Scientist: The target is peptidase M23B from the Parcubacteria group: MRKIGPFLTAISPHSHKGPFRWAIDFLVPDGTIVLAAENGKVIELKENSNKWGASPKFRDLLNFVTVQHKDGEYSQYCHLSKLSVSNAGLRIGSLVKKGQTIATVGKTGWTDRDHLHFIVFRGDADPKNSFGFKSLRVKFE

The starting nanobody, numbered sequentially along its chain, is: QVQLVESGGGLVQPGRSLRLSCAASGYISSVDAMAWYRQAPGKQRELVASIISEIITNYADSVKGRFTISRDNGKNTVYLQMNSLKPEDTAVYYCNVNGDDYWGQGTQVTVSS

Colleague: All structures and binding outcomes here are predicted rather than measured.

Scientist: The first trial is p.Glu54Trp, in CDR2, where the binder's glutamate only grazes target Glu44. Is the variant predicted to bind less well than the starting design?

Colleague: No, better, and it becomes the incumbent. Trp54 makes a backbone hydrogen bond to target Glu44 and lies against Glu44, Leu45, Lys46 and Phe64. It probably helps by covering more surface and removing an acid beside another acid.

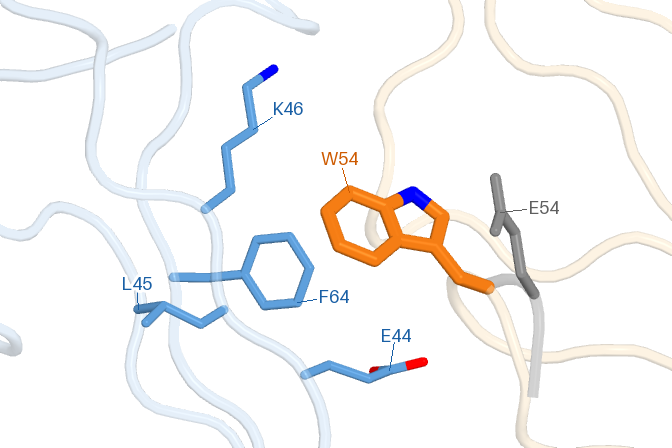
Substitution p.Glu54Trp, with the old side chain gray, the new one orange, and target Glu44, Leu45, Lys46 and Phe64 blue. The close-ups each come from a single predicted structure, whose polar contacts are dashed; the discussion ignores those that don't recur across predictions.

Scientist: Binder Ile52, in CDR2, sits against target Phe20, Phe121 and Phe133. Would I regret ordering p.Ile52Tyr?

Colleague: Probably; predicted binding gets worse. Tyrosine keeps those aromatic partners and adds a hydrogen bond to target Gln76, so the contacts don't explain the loss.

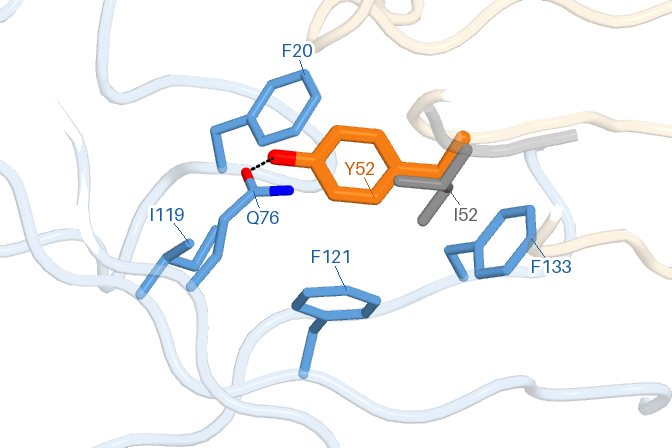
Substitution p.Ile52Tyr with target Phe20, Gln76, Phe121 and Phe133.

Scientist: Binder Ile55 touches target Ile43 and Glu44. Should I worry about p.Ile55Val?

Colleague: No, it seems to leave modelled binding alone, and the incumbent stays. Valine loses target Ile43 but keeps the backbone hydrogen bond to Glu44, which presumably depends little on the side chain.

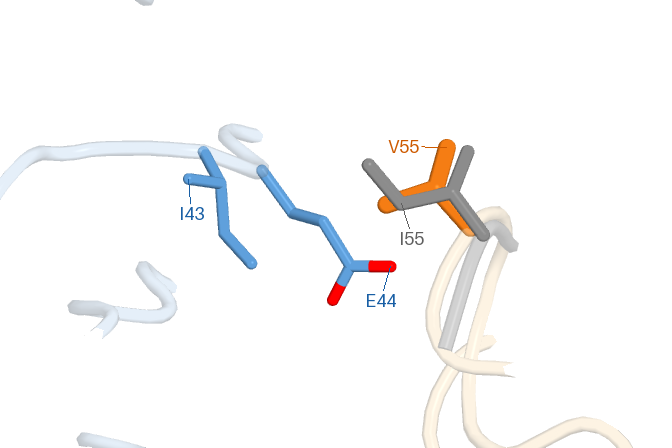
Substitution p.Ile55Val beside target Ile43 and Glu44.

Scientist: Next door, binder Ile56 contacts target Ile43, Glu44, Tyr74, Phe121 and Phe133. Which way does binding move with p.Ile56Val?

Colleague: Sharply downward, in the prediction. Valine reaches only target Tyr74 and Phe133, and binder Trp54 loses much of its hold too. Isoleucine's extra carbon apparently fills a hydrophobic recess and helps seat the loop.

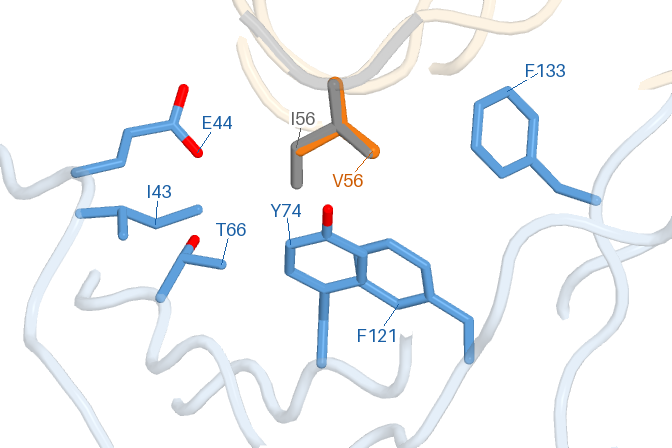
Substitution p.Ile56Val among target Ile43, Glu44, Tyr74, Phe121 and Phe133.

Scientist: Binder Ser29 touches target Arg59, binder Met34 scarcely meets target Phe131, and binder Trp54 covers the target's Glu44 strand and Phe64. Does p.Ser29His + p.Met34Tyr + p.Trp54Arg improve on the incumbent's computed affinity?

Colleague: No, it comes out poorer. His29 adds target Leu62, and Tyr34 remains peripheral. Arg54 forms a salt bridge with target Glu44 but gives up Lys46 and Phe64. That lost packing may be responsible, though no substitution is isolated here.

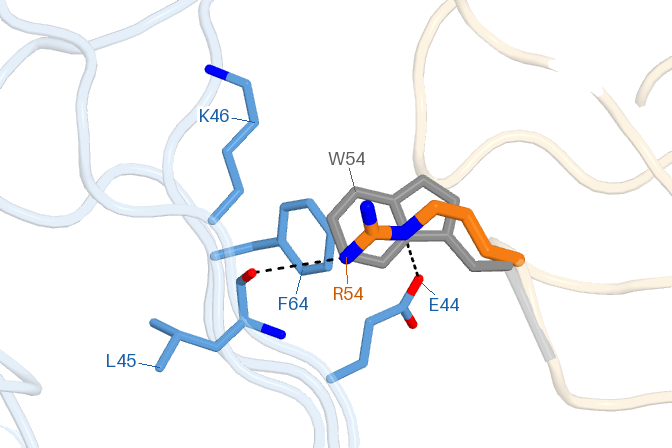
Substitution p.Trp54Arg with target Glu44, Leu45, Lys46 and Phe64.

Scientist: Binder Ile52 meets the target's phenylalanine cluster, binder Asn58 hydrogen-bonds to target Gly132's backbone, and binder Asn96 touches target Phe131. Is the effect of p.Ile52Tyr + p.Asn58Tyr + p.Asn96Gln positive, negative or null?

Colleague: Negative for predicted affinity. Tyr52 again bonds to target Gln76, Tyr58 loses the backbone bond, and Gln96 finds no steady partner. Those losses may contribute, but Tyr52 is already unfavorable alone.

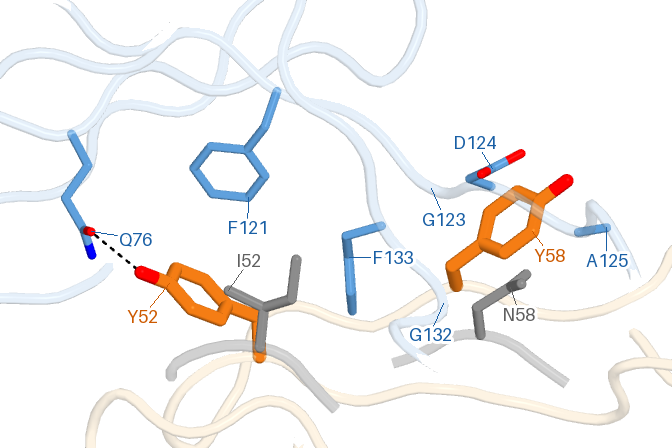
Substitutions p.Ile52Tyr + p.Asn58Tyr with target Gln76, Phe121, Gly132 and Phe133.

Scientist: Binder Ile56 nestles among target Ile43, Tyr74, Phe121 and Phe133. Does the p.Ile56Gln variant bind less well than the incumbent in the model?

Colleague: Yes, far less well, and no reliable bound arrangement emerges. A polar amide probably suits this greasy site badly, since burying it costs hydrogen bonds to water.

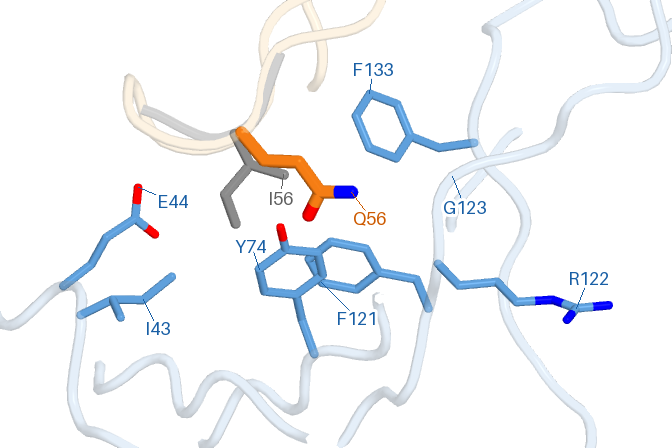
The p.Ile56Gln variant laid onto the incumbent's pose, with target Ile43, Tyr74, Phe121 and Phe133.

Scientist: In CDR1, binder Val31 rests on target Leu62 and Phe64. Is p.Val31Lys an order I'd regret?

Colleague: Probably; predicted binding is much worse. The nanobody can't be placed with confidence, so new contacts are uncertain. A long, charged side chain is likely a poor match for these nonpolar neighbors.

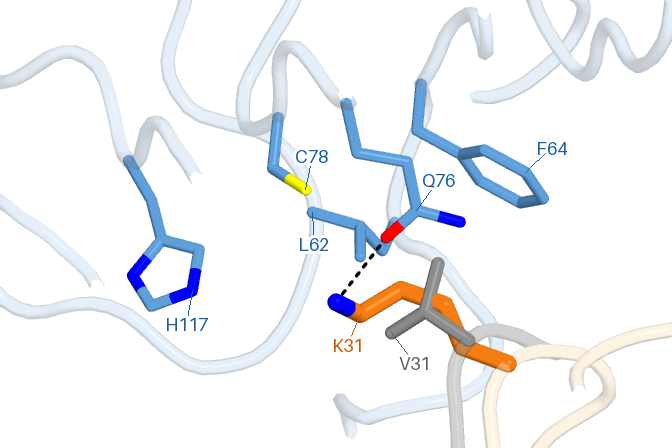
Substitution p.Val31Lys with target Leu62, Phe64, Gln76 and Cys78.

Scientist: Binder Ile52 faces target Phe20, Phe121 and Phe133. I'm worried p.Ile52Arg might wreck binding. Should I be?

Colleague: No, computed binding is about the same, so the incumbent stands. Arginine keeps those rings, perhaps through its aliphatic stem, and hydrogen-bonds to target Gln76. Lost packing at binder Ala33 and Ser50 may offset any gain.

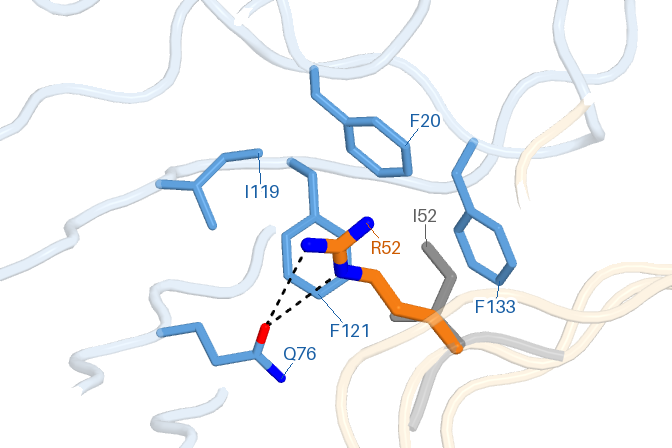
Substitution p.Ile52Arg with target Phe20, Gln76, Phe121 and Phe133.

Scientist: Binder Ser30 hydrogen-bonds to target Asp60 and touches Phe64. In which direction does p.Ser30His take binding?

Colleague: Steeply downward, by prediction. Histidine merely brushes target residues such as Arg59, His79 and Trp110, while binder Tyr27 and Ser29 let go of target Arg59. The ring seems too bulky for serine's place, displacing CDR1.

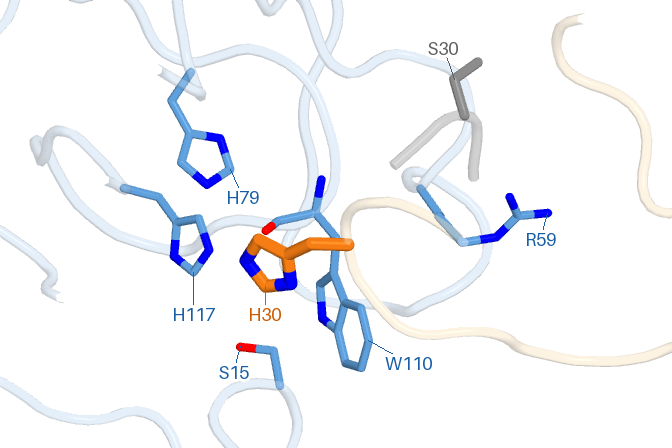
Substitution p.Ser30His, with the old binder laid onto the new pose, near target Ser15, Arg59, His79, Trp110 and His117.

Scientist: Binder Tyr27 lies along target Pro56, Lys57 and Arg59, while binder Ile52 and Ile56 share target Phe121 and Phe133. Does p.Tyr27Phe + p.Ile52Leu + p.Ile56Val give better predicted affinity than the incumbent has?

Colleague: No, poorer. Phe27 and Leu52 retain their predecessors' partners, but Val56 loses target Ile43 and Glu44. Valine is the likeliest cause, given its effect alone.

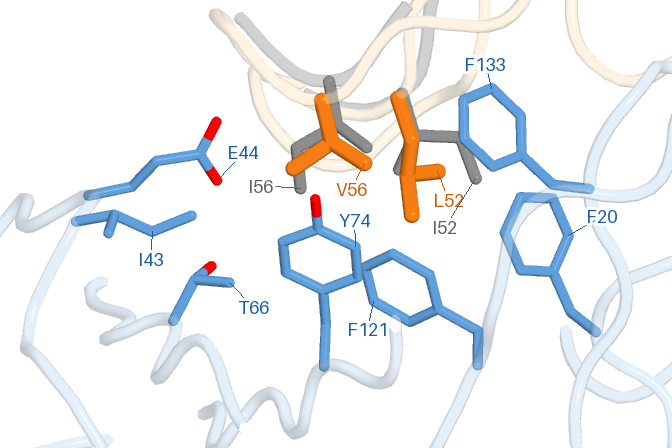
Substitutions p.Ile52Leu + p.Ile56Val with target Phe20, Ile43, Tyr74, Phe121 and Phe133.

Scientist: Take p.Tyr27Phe alone, where the binder's tyrosine meets the target helix at Pro56, Lys57 and Arg59. Positive, negative or null?

Colleague: Null for modelled affinity, and it isn't carried forward. Phenylalanine keeps the same contacts, suggesting that the hydroxyl is dispensable.

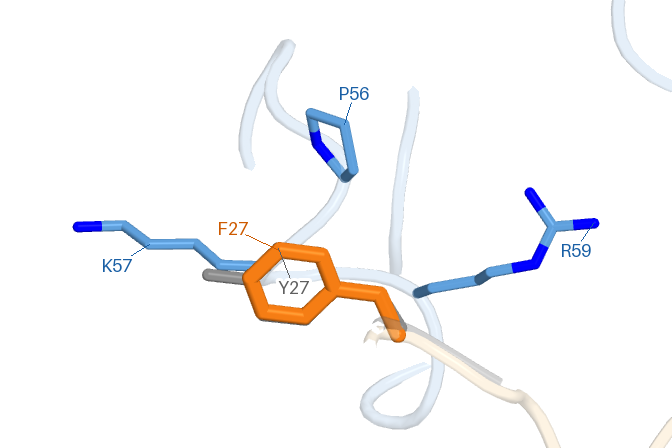
Substitution p.Tyr27Phe against target Pro56, Lys57 and Arg59.

Scientist: Binder Tyr27 meets that helix, binder Ser30 bonds to target Asp60, and binder Ile56 fills its hydrophobic site. Is p.Tyr27Phe + p.Ser30Gly + p.Ile56Val expected to bind less well than the incumbent?

Colleague: Yes, less well. Phe27 loses target Arg59, Gly30 loses the bonds to target Asp60, and Val56 again misses target Ile43 and Glu44. Valine could account for this, so glycine's share is unclear.

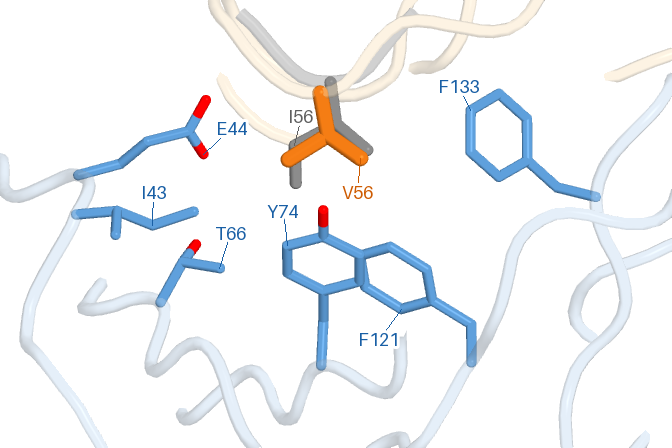
Substitution p.Ile56Val with target Ile43, Glu44, Tyr74, Phe121 and Phe133.

Scientist: Binder Ser30 bonds to target Asp60, binder Ser50 bonds to target Phe131's backbone, and binder Thr57 skims target Phe133. Would I regret p.Ser30Thr + p.Ser50Thr + p.Thr57Ile?

Colleague: Probably; computed binding worsens. Thr50 and Ile57 behave much as before, but Thr30 keeps only target Phe64, and binder Ser53 and Trp54 shed contacts. Branching at position 30 may disturb its neighbors, though this trial can't establish that.

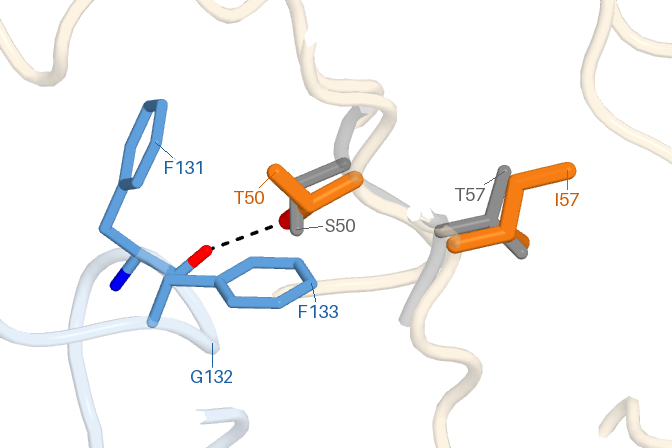
Substitutions p.Ser50Thr + p.Thr57Ile beside target Phe131, Gly132 and Phe133.

Scientist: Binder Ser29 leans on target Arg59. Should p.Ser29Asp worry me?

Colleague: Yes, binding is predicted to worsen. Instead of pairing with the arginine, aspartate touches target Ser15, and binder Tyr27 leaves the helix. The loop apparently shifts, so a nearby opposite charge doesn't guarantee a salt bridge.

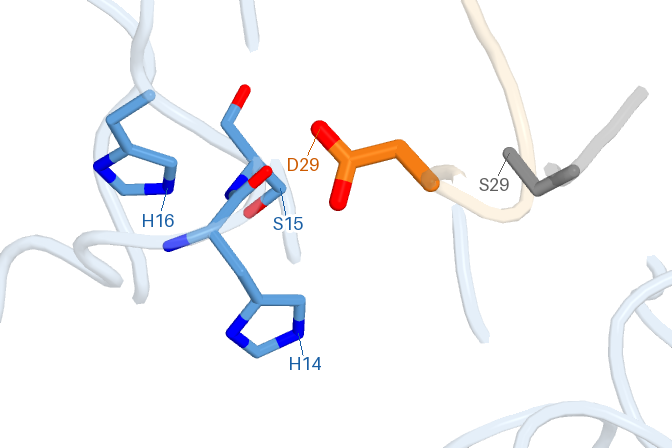
Substitution p.Ser29Asp, with the old binder laid onto the new pose, near target His14, Ser15 and His16.

Scientist: Binder Ile55 contacts target Ile43 and Glu44. For p.Ile55Met, what is the direction of any change?

Colleague: Predicted binding hardly moves, and the incumbent remains. Like valine, methionine drops target Ile43 and keeps the backbone bond to Glu44, again suggesting a tolerant position.

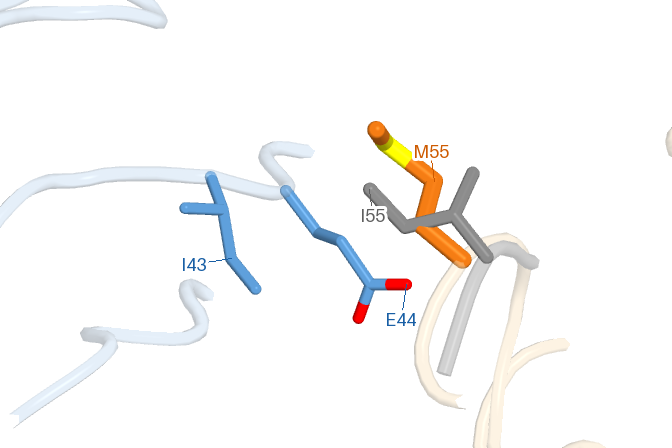
Substitution p.Ile55Met beside target Ile43 and Glu44.

Scientist: Binder Ser30 bonds to target Asp60, binder Ala33 touches target Phe20 and Phe131, and binder Ile52 meets the phenylalanine cluster. Does p.Ser30Asp + p.Ala33Ile + p.Ile52Tyr beat the incumbent's modelled affinity?

Colleague: Yes, and these substitutions join Trp54 in a new incumbent. Asp30 trades target Asp60 for a salt bridge with Lys46. Ile33 contacts target Pro19, Phe20 and Phe133, while Tyr52 keeps the cluster. Because Tyr52 alone is unfavorable, the gain plausibly comes from the charge pair, the larger hydrophobe at 33, or the substitutions acting together.

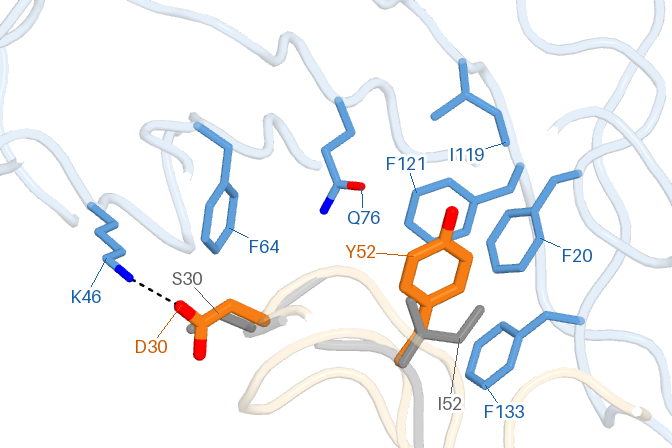
Substitutions p.Ser30Asp + p.Ile52Tyr with target Phe20, Lys46, Phe64, Phe121 and Phe133.

Scientist: In CDR3, binder Asn98 touches only target Phe20. Is the effect of p.Asn98Tyr positive, negative or null?

Colleague: Positive for predicted affinity, so it is kept. Tyrosine spreads over target Lys17, Gly18, Pro19, Phe20 and Phe131 and hydrogen-bonds to Gly18's backbone. Covering these loops seems to outweigh losses elsewhere, including binder Asp32's salt bridge with target Arg59.

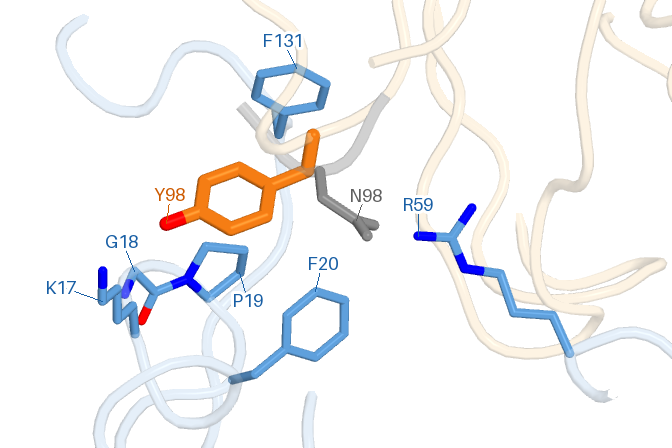
Substitution p.Asn98Tyr with target Lys17, Gly18, Pro19, Phe20 and Phe131.

Scientist: Which design is best overall?

Colleague: The one carrying p.Ser30Asp + p.Ala33Ile + p.Ile52Tyr + p.Glu54Trp + p.Asn98Tyr. Its interface is confidently modelled, and it is predicted to bind far better than the start. Its sequence is: QVQLVESGGGLVQPGRSLRLSCAASGYISDVDIMAWYRQAPGKQRELVASIYSWIITNYADSVKGRFTISRDNGKNTVYLQMNSLKPEDTAVYYCNVYGDDYWGQGTQVTVSS

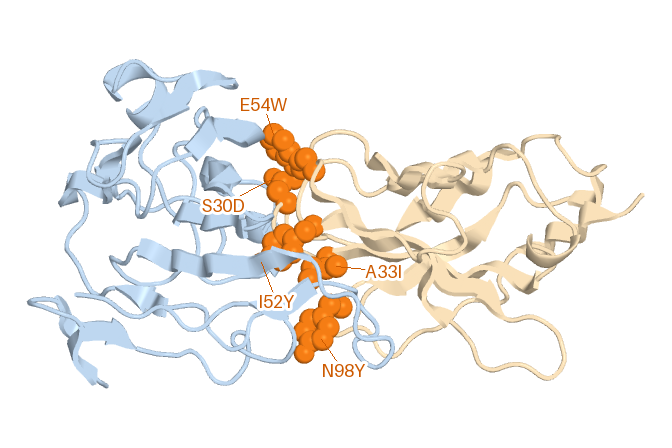
The whole final complex, with the target pale blue, the binder pale orange, and side chains differing from the start as orange spheres.

Scientist: What does this target want from a binder?

Colleague: The predictions favor well-fitted hydrophobic coverage. On the binder, that means isoleucine at 56 against target Ile43, Tyr74, Phe121 and Phe133, and valine at 31 against target Leu62 and Phe64. Large aromatics suit positions that start with little contact: tryptophan at 54 over the target's strands, and tyrosine at 98 over its loops. Binder Asp30, Ile33 and Tyr52 are supported as a set, while positions 27 and 55 tolerate conservative changes.

The predictions disfavor shortening binder Ile56 or making it polar, as well as lysine at 31, histidine at 30, aspartate at 29, and tyrosine at 52 without its companions.